# Substitutions in a nanobody against the co-chaperone Jac1

The target was Jac1, a mitochondrial J-type co-chaperone from Schizosaccharomyces pombe. The site lay on a helical surface where acidic and amide side chains sat beside a proline and two methionines. The binder was a 119-residue nanobody, numbered here sequentially rather than by an antibody scheme. All structures and binding effects were computed, not measured.

Target sequence: FHSSSCQSEAKNFYKQFEGDISDPPPKGPFDIDLGALKSSYLRKMKTLHPDVAQGKDAALAQRDSAELSKAYNTLKAPLTRAEYILQLQGINPVSEDISNSDPEFLMEIMDVHENISASRDSPEKLLQLSQENQGRKVQEINEIRKAMESSNWDSALLYVNRLRYWNTIDKILHDL

Starting nanobody: EVQLVESGGGLVQPGGSLTLSCAASGFTFSFSWLAWYRQAPGKKRELVAGITDGGGTLYMDSVKGRFTISRDNAKNSVYLQMNSLRAEDTAVYYCATRVWSQITYMDVWGQGTLVTVSS

Backbone model:
């Protein structure tokens, strides 16, 4: 039996770009060539534009372009890509236990929130905090890559949840 | 050069008290969290307590109510007051911090100070 996963019968975002990007983990790498992804997206969007669709196909083109855009926006960012890959594995990407099971992570979060609060009126310190947070995100992404490429889904879930916290910190810092 | 130096370890009876000190040099102390870890023979190193730059504290359940972490930024020092000591608190105690350079960091550890709780 050729096993196509149940994900290949539903909306599979990787299938939208078949031939232009690799399969997801565990079959392929976590990283995506973002240039190839963007080029594929733009090329496919041109063929779906309502102005080039004829007859009854204009409504289908609009629906398909919305689906392609959702796939592109999900796969282009490491967090949403990782969450999607976990969903393909049948894993809920949200976990309530991360802070209770990792006191060092909780201490780091507490320190970051206090430093942001103390630095609200200092652009220099806010820039430093943003740079440090970028470093935290890179470290979590590296751990996600390792976990997914070795099929360690429990570890992947752990690091996805950590990355989500740091993305929230990015949003807080951006909105100040 | 970034350094952490622990002191204050020793031999103490169960129920006794000790104060550990961690002296820091070679980095900006006022913007760093610091933590105490311990490693008992044959065990993994474990977090004991931590303190943020703003004075927020975190304690592992095994030491809550018995240990108090504090810092004195003027002296570049962090302290661990250990009360009601038990045999299971016997370990080498380390202080540690994380030092950032833009998007990268280095964890810095002291050499450790031995605490022995024995009758």

Each variant was compared with its parent, the best design up to that point.

## T52V

Given T52V, the nanobody was predicted to bind far worse. Its Thr52, in CDR2, had rested against target Met110, Asp111 and Glu114 and hydrogen-bonded to Glu114. With valine, no reliable binding arrangement emerged. Valine is about the size of threonine but has a methyl in place of the hydroxyl, which suggests that the hydrogen bond mattered. The starting design remained the parent.

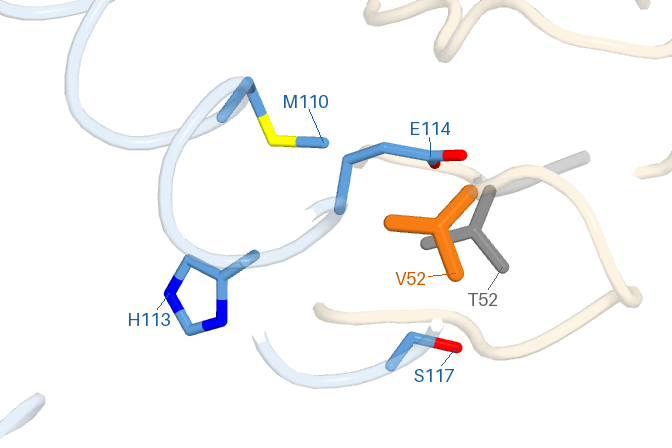
T52V with the old binder overlaid on the new pose, showing the old side chain in gray, the new one in orange and target Met110, His113, Glu114 and Ser117 in blue. Dashes in these pictures mark polar contacts in a single prediction; the description keeps to bonds found in a majority of the models.

## I103H

Carrying I103H, the nanobody was expected to be a much weaker binder than the parent. Ile103 in CDR3 had leaned on target Gln131, whereas the histidine variant could not be placed with confidence. The polar imidazole may have been a poor replacement for a nonpolar packing surface. The substitution was dropped.

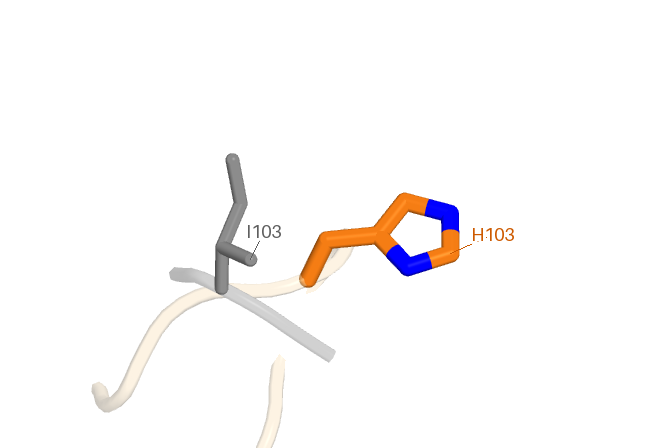
I103H with the old binder overlaid on the new pose and no target residue near enough to draw.

## S32W and Y105N

For S32W with Y105N, the computed call was far worse. Ser32 in CDR1 had made no consistent contact, and Tyr105 in CDR3 had only grazed target Gln139, yet the variant had no dependable pose. Those sparse contacts did not explain the loss, and neither substitution could be blamed alone. Both were discarded.

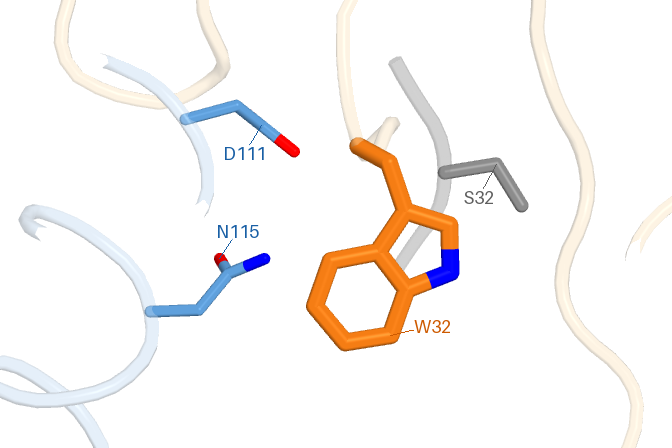
S32W with target Asp111 and Asn115.

## S32W and R98V

Given S32W and R98V, the nanobody was predicted to bind worse. Arg98 in CDR3 had formed a salt bridge with target Glu108. The variant docked differently, with Val98 against target Met110 and His113 and its backbone hydrogen-bonded to His113. Trp32, like the serine, found no lasting partner. Removing a positive charge from beside this acidic surface was a plausible cost, though it was not tested separately. The parent was kept.

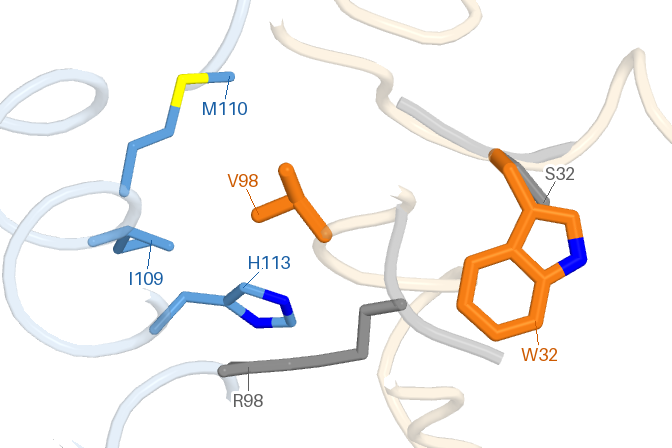
R98V and S32W with target Ile109, Met110 and His113, the old binder overlaid on the new pose.

## S32W and W33V

With S32W and W33V, the nanobody was modelled as a far weaker binder, and its placement became uncertain. Trp33 in CDR1 had covered target Met107 and Asp111 and hydrogen-bonded to Glu108. Valine offers neither the broad ring nor its NH donor. However, all three variants containing S32W fared poorly, so that substitution may have contributed too. Neither was retained.

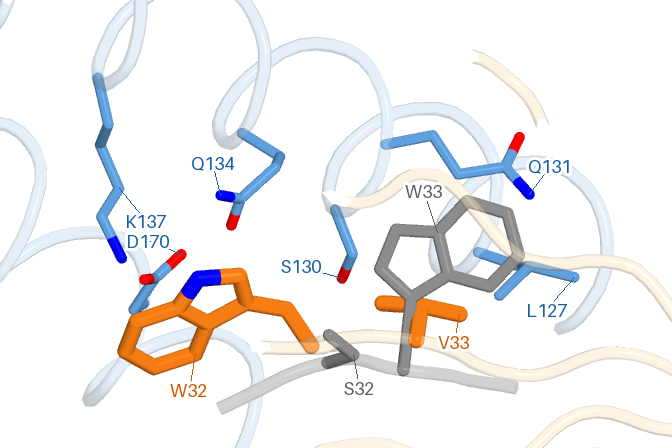
W33V and S32W with target Leu127, Ser130, Gln131, Gln134, Lys137 and Asp170, the old binder overlaid on the new pose.

## I103Y

For I103Y, the prediction was better binding. Tyrosine kept the isoleucine's contact with target Gln131 and also reached Gln134, although binder Leu58 lost contact with target Pro103 and Met107. Flat glutamine amides can lie against an aromatic ring, and tyrosine may have offered more nonpolar surface than histidine had. This variant became the parent.

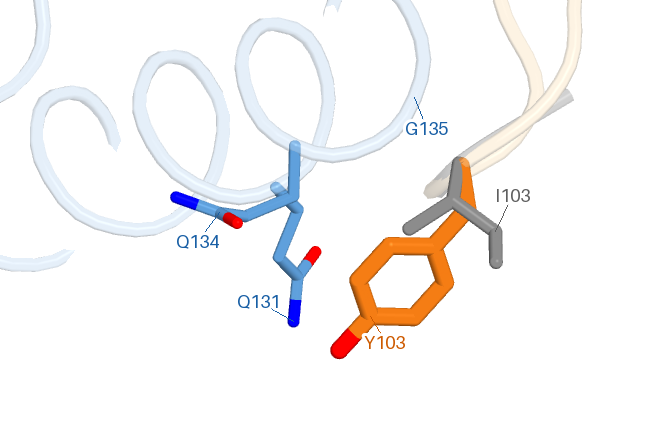
I103Y with target Gln131, Gln134 and Gly135.

## D53H

Given D53H, the nanobody was expected to bind about as well as its parent. Residue 53 in CDR2 hydrogen-bonded to target Asp111 through its backbone, which histidine did just as aspartate had. Binder Leu58 regained its contacts with target Pro103 and Met107, without evident benefit. D53H was not carried forward.

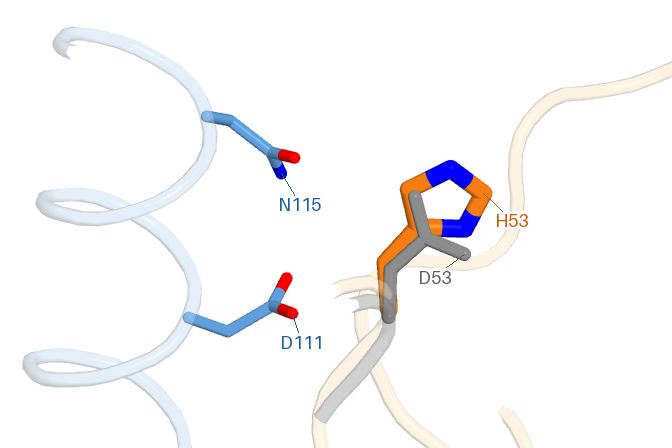
D53H with target Asp111 and Asn115.

## F29S

Carrying F29S, the nanobody had much the same predicted affinity. Phe29 in CDR1 had only brushed target Gln128, and serine made no regular contact. Nearby, the backbone of binder Ser30 gained a hydrogen bond to target Asn115, and binder Phe31 settled against Asn115 and Lys125. These additions brought no clear advantage, so the parent stayed.

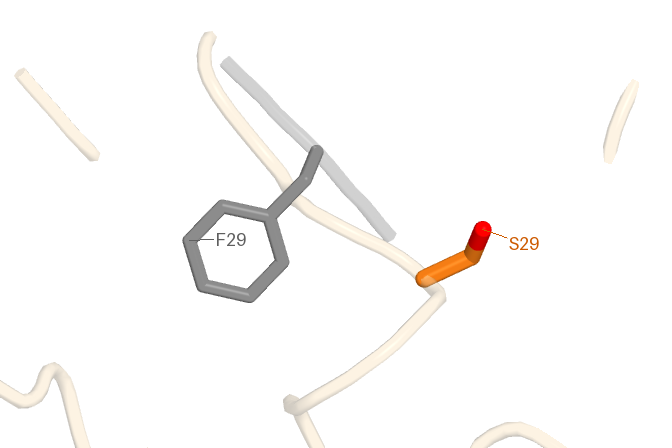
F29S with the old binder overlaid on the new pose and no target residue within drawing range.

## D53N

On D53N, the computed verdict was better. Asparagine preserved the backbone hydrogen bond to target Asp111 and added a side-chain bond to Asn115. Binder Phe31 also gained contact with target Asn115 and Lys125, as did binder Leu58 with target Pro103.

Removing a negative charge near Asp111 might have helped, but histidine had done that too without a gain. The amide's size and hydrogen-bonding geometry were therefore the likelier explanation. D53N joined I103Y in the parent.

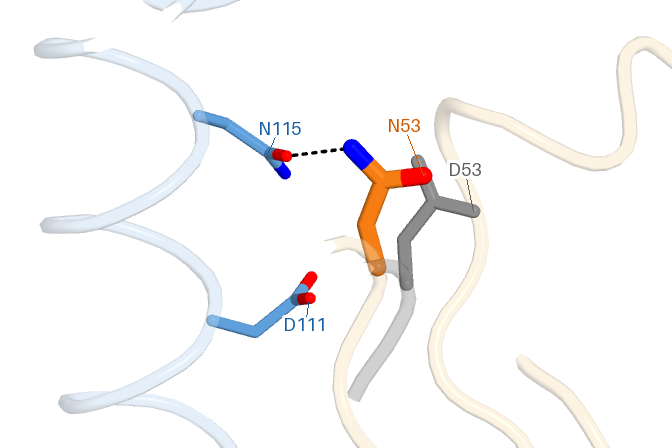
D53N with target Asp111 and Asn115.

## G56A and L58I

Given G56A and L58I in CDR2, the nanobody was predicted to bind about the same. Alanine, like glycine, hardly reached target Glu114. Leu58 had touched target Pro103 and Met110, and isoleucine added Leu106 and Met107, while binder Asn53 gained hydrogen bonds to target Asp111.

In exchange, binder Arg98 lost its salt bridge to Glu108, and binder Phe31 and Met60 parted from target Lys125 and Pro103, respectively. The gains and losses may have cancelled, and the pair was not adopted.

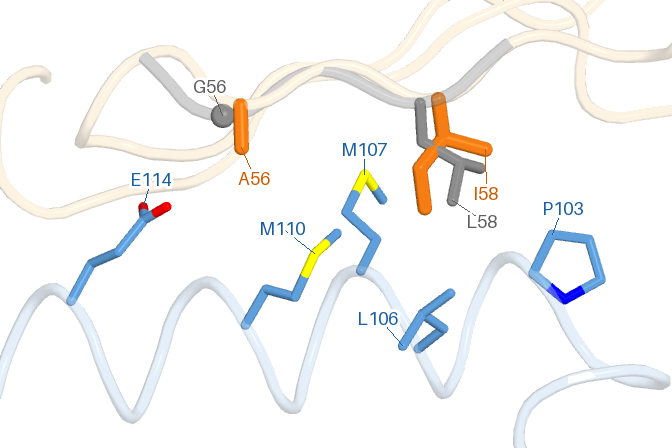
L58I and G56A with target Pro103, Leu106, Met107, Met110 and Glu114.

## F31S and G56S

Carrying F31S and G56S, the nanobody was modelled as a stronger binder than the parent. Phe31 in CDR1 had lain against target Asn115, Lys125, Gln128 and Leu129, and serine traded that packing for a backbone hydrogen bond to Asn115. Where Gly56 had only skimmed target Glu114, Ser56 hydrogen-bonded to it and touched Met110. Binder Asn53 also gained bonds to the side chain and backbone of target Asp111.

A hydroxyl is a natural partner for a carboxylate, but the credit could not be divided between the two substitutions. Both entered the parent.

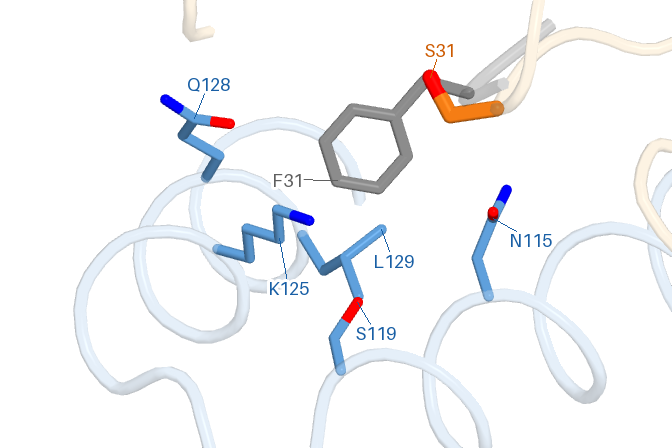
F31S with target Asn115, Ser119, Lys125, Gln128 and Leu129.

## Y103L

For Y103L, the predicted call was no real difference. Leucine held on to target Gln131 but not Gln134, and a main-chain hydrogen bond between binder Gln102 and target Glu132 disappeared. Apparently neither the ring nor the Gln134 contact was essential in this parent. The contacts did not explain why leucine matched tyrosine when isoleucine had earlier fallen short. Tyr103 was kept.

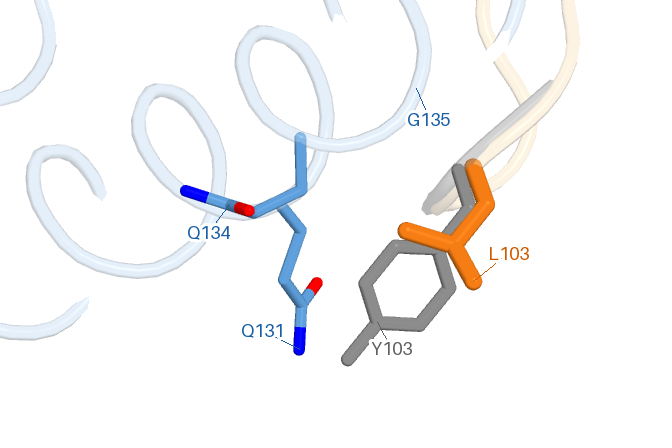
Y103L with target Gln131, Gln134 and Gly135.

## S31Y

Given S31Y, the nanobody was expected to bind worse. Tyrosine retained the backbone bond to target Asn115 and added contact with Lys125. Binder Trp33, Leu47 and Trp100 gained interactions with target Asp111, Glu104 and Gly135, respectively, while binder Tyr37 lost its packing against Glu104. These changes offered no clear cause, though the result hinted that a bulky ring fitted position 31 less comfortably. Ser31 stayed.

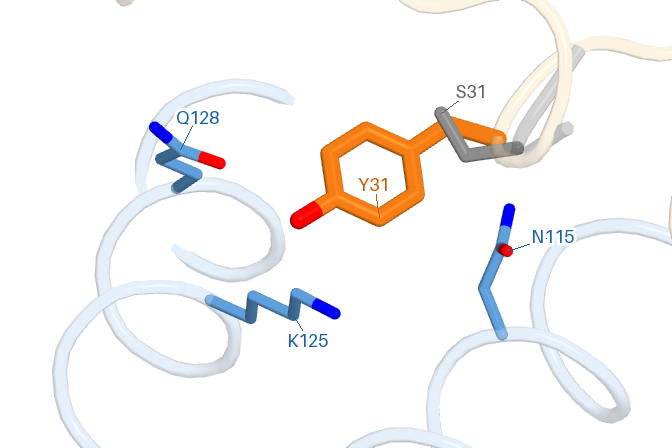
S31Y with target Asn115, Lys125 and Gln128.

## T52N and S56G

With T52N and S56G, the nanobody was predicted to be a far weaker binder, and no trustworthy pose was found. Binder Thr52 and Ser56 had both touched target Met110 and hydrogen-bonded to Glu114, and this pair removed both hydroxyls. Earlier parents had docked with Gly56, which cast suspicion on T52N without isolating it. Neither was kept.

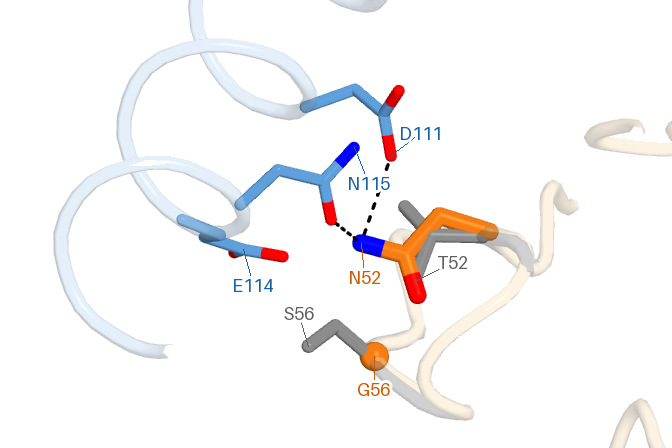
T52N and S56G with target Asp111, Glu114 and Asn115, the old binder overlaid on the new pose.

## The resulting design

The best design carried F31S, D53N, G56S and I103Y. It was predicted to bind far better than the start, with a confidently modelled interface.

Final sequence: EVQLVESGGGLVQPGGSLTLSCAASGFTFSSSWLAWYRQAPGKKRELVAGITNGGSTLYMDSVKGRFTISRDNAKNSVYLQMNSLRAEDTAVYYCATRVWSQYTYMDVWGQGTLVTVSS

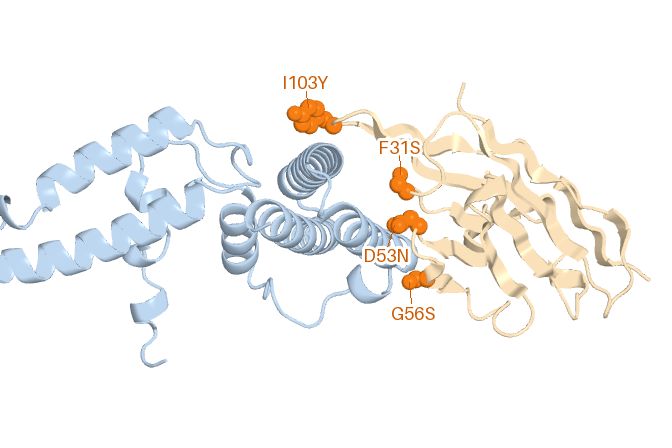
The whole final complex, with the target pale blue, the binder pale orange and the side chains changed by F31S, D53N, G56S and I103Y as orange spheres.

## What this target wants from a binder

The predictions favored compact, neutral hydrogen-bonding side chains in CDR2: Thr52 and Ser56 facing target Glu114, and Asn53 facing Asp111 and Asn115. They preferred serine to tyrosine at binder position 31, and either tyrosine or leucine served at 103, against target Gln131.

The rest of the modelled interface was not tested residue by residue. Binder Trp33 covered target Met107 and Asp111, while the nonpolar Leu47, Leu58 and Met60 gathered around target Pro103. Binder Tyr37 and Arg98 paired with target Glu104 and Glu108, respectively. In CDR3, Trp100 lay against target Glu132 and Arg136, and Tyr105 against Gln139.

The predictions argued most clearly against valine at binder position 52 and histidine at 103. They also disfavored T52N with S56G, and S32W combined with replacement of Trp33, Arg98 or Tyr105. Extra contacts alone were a poor guide, since several variants gained them without any predicted improvement.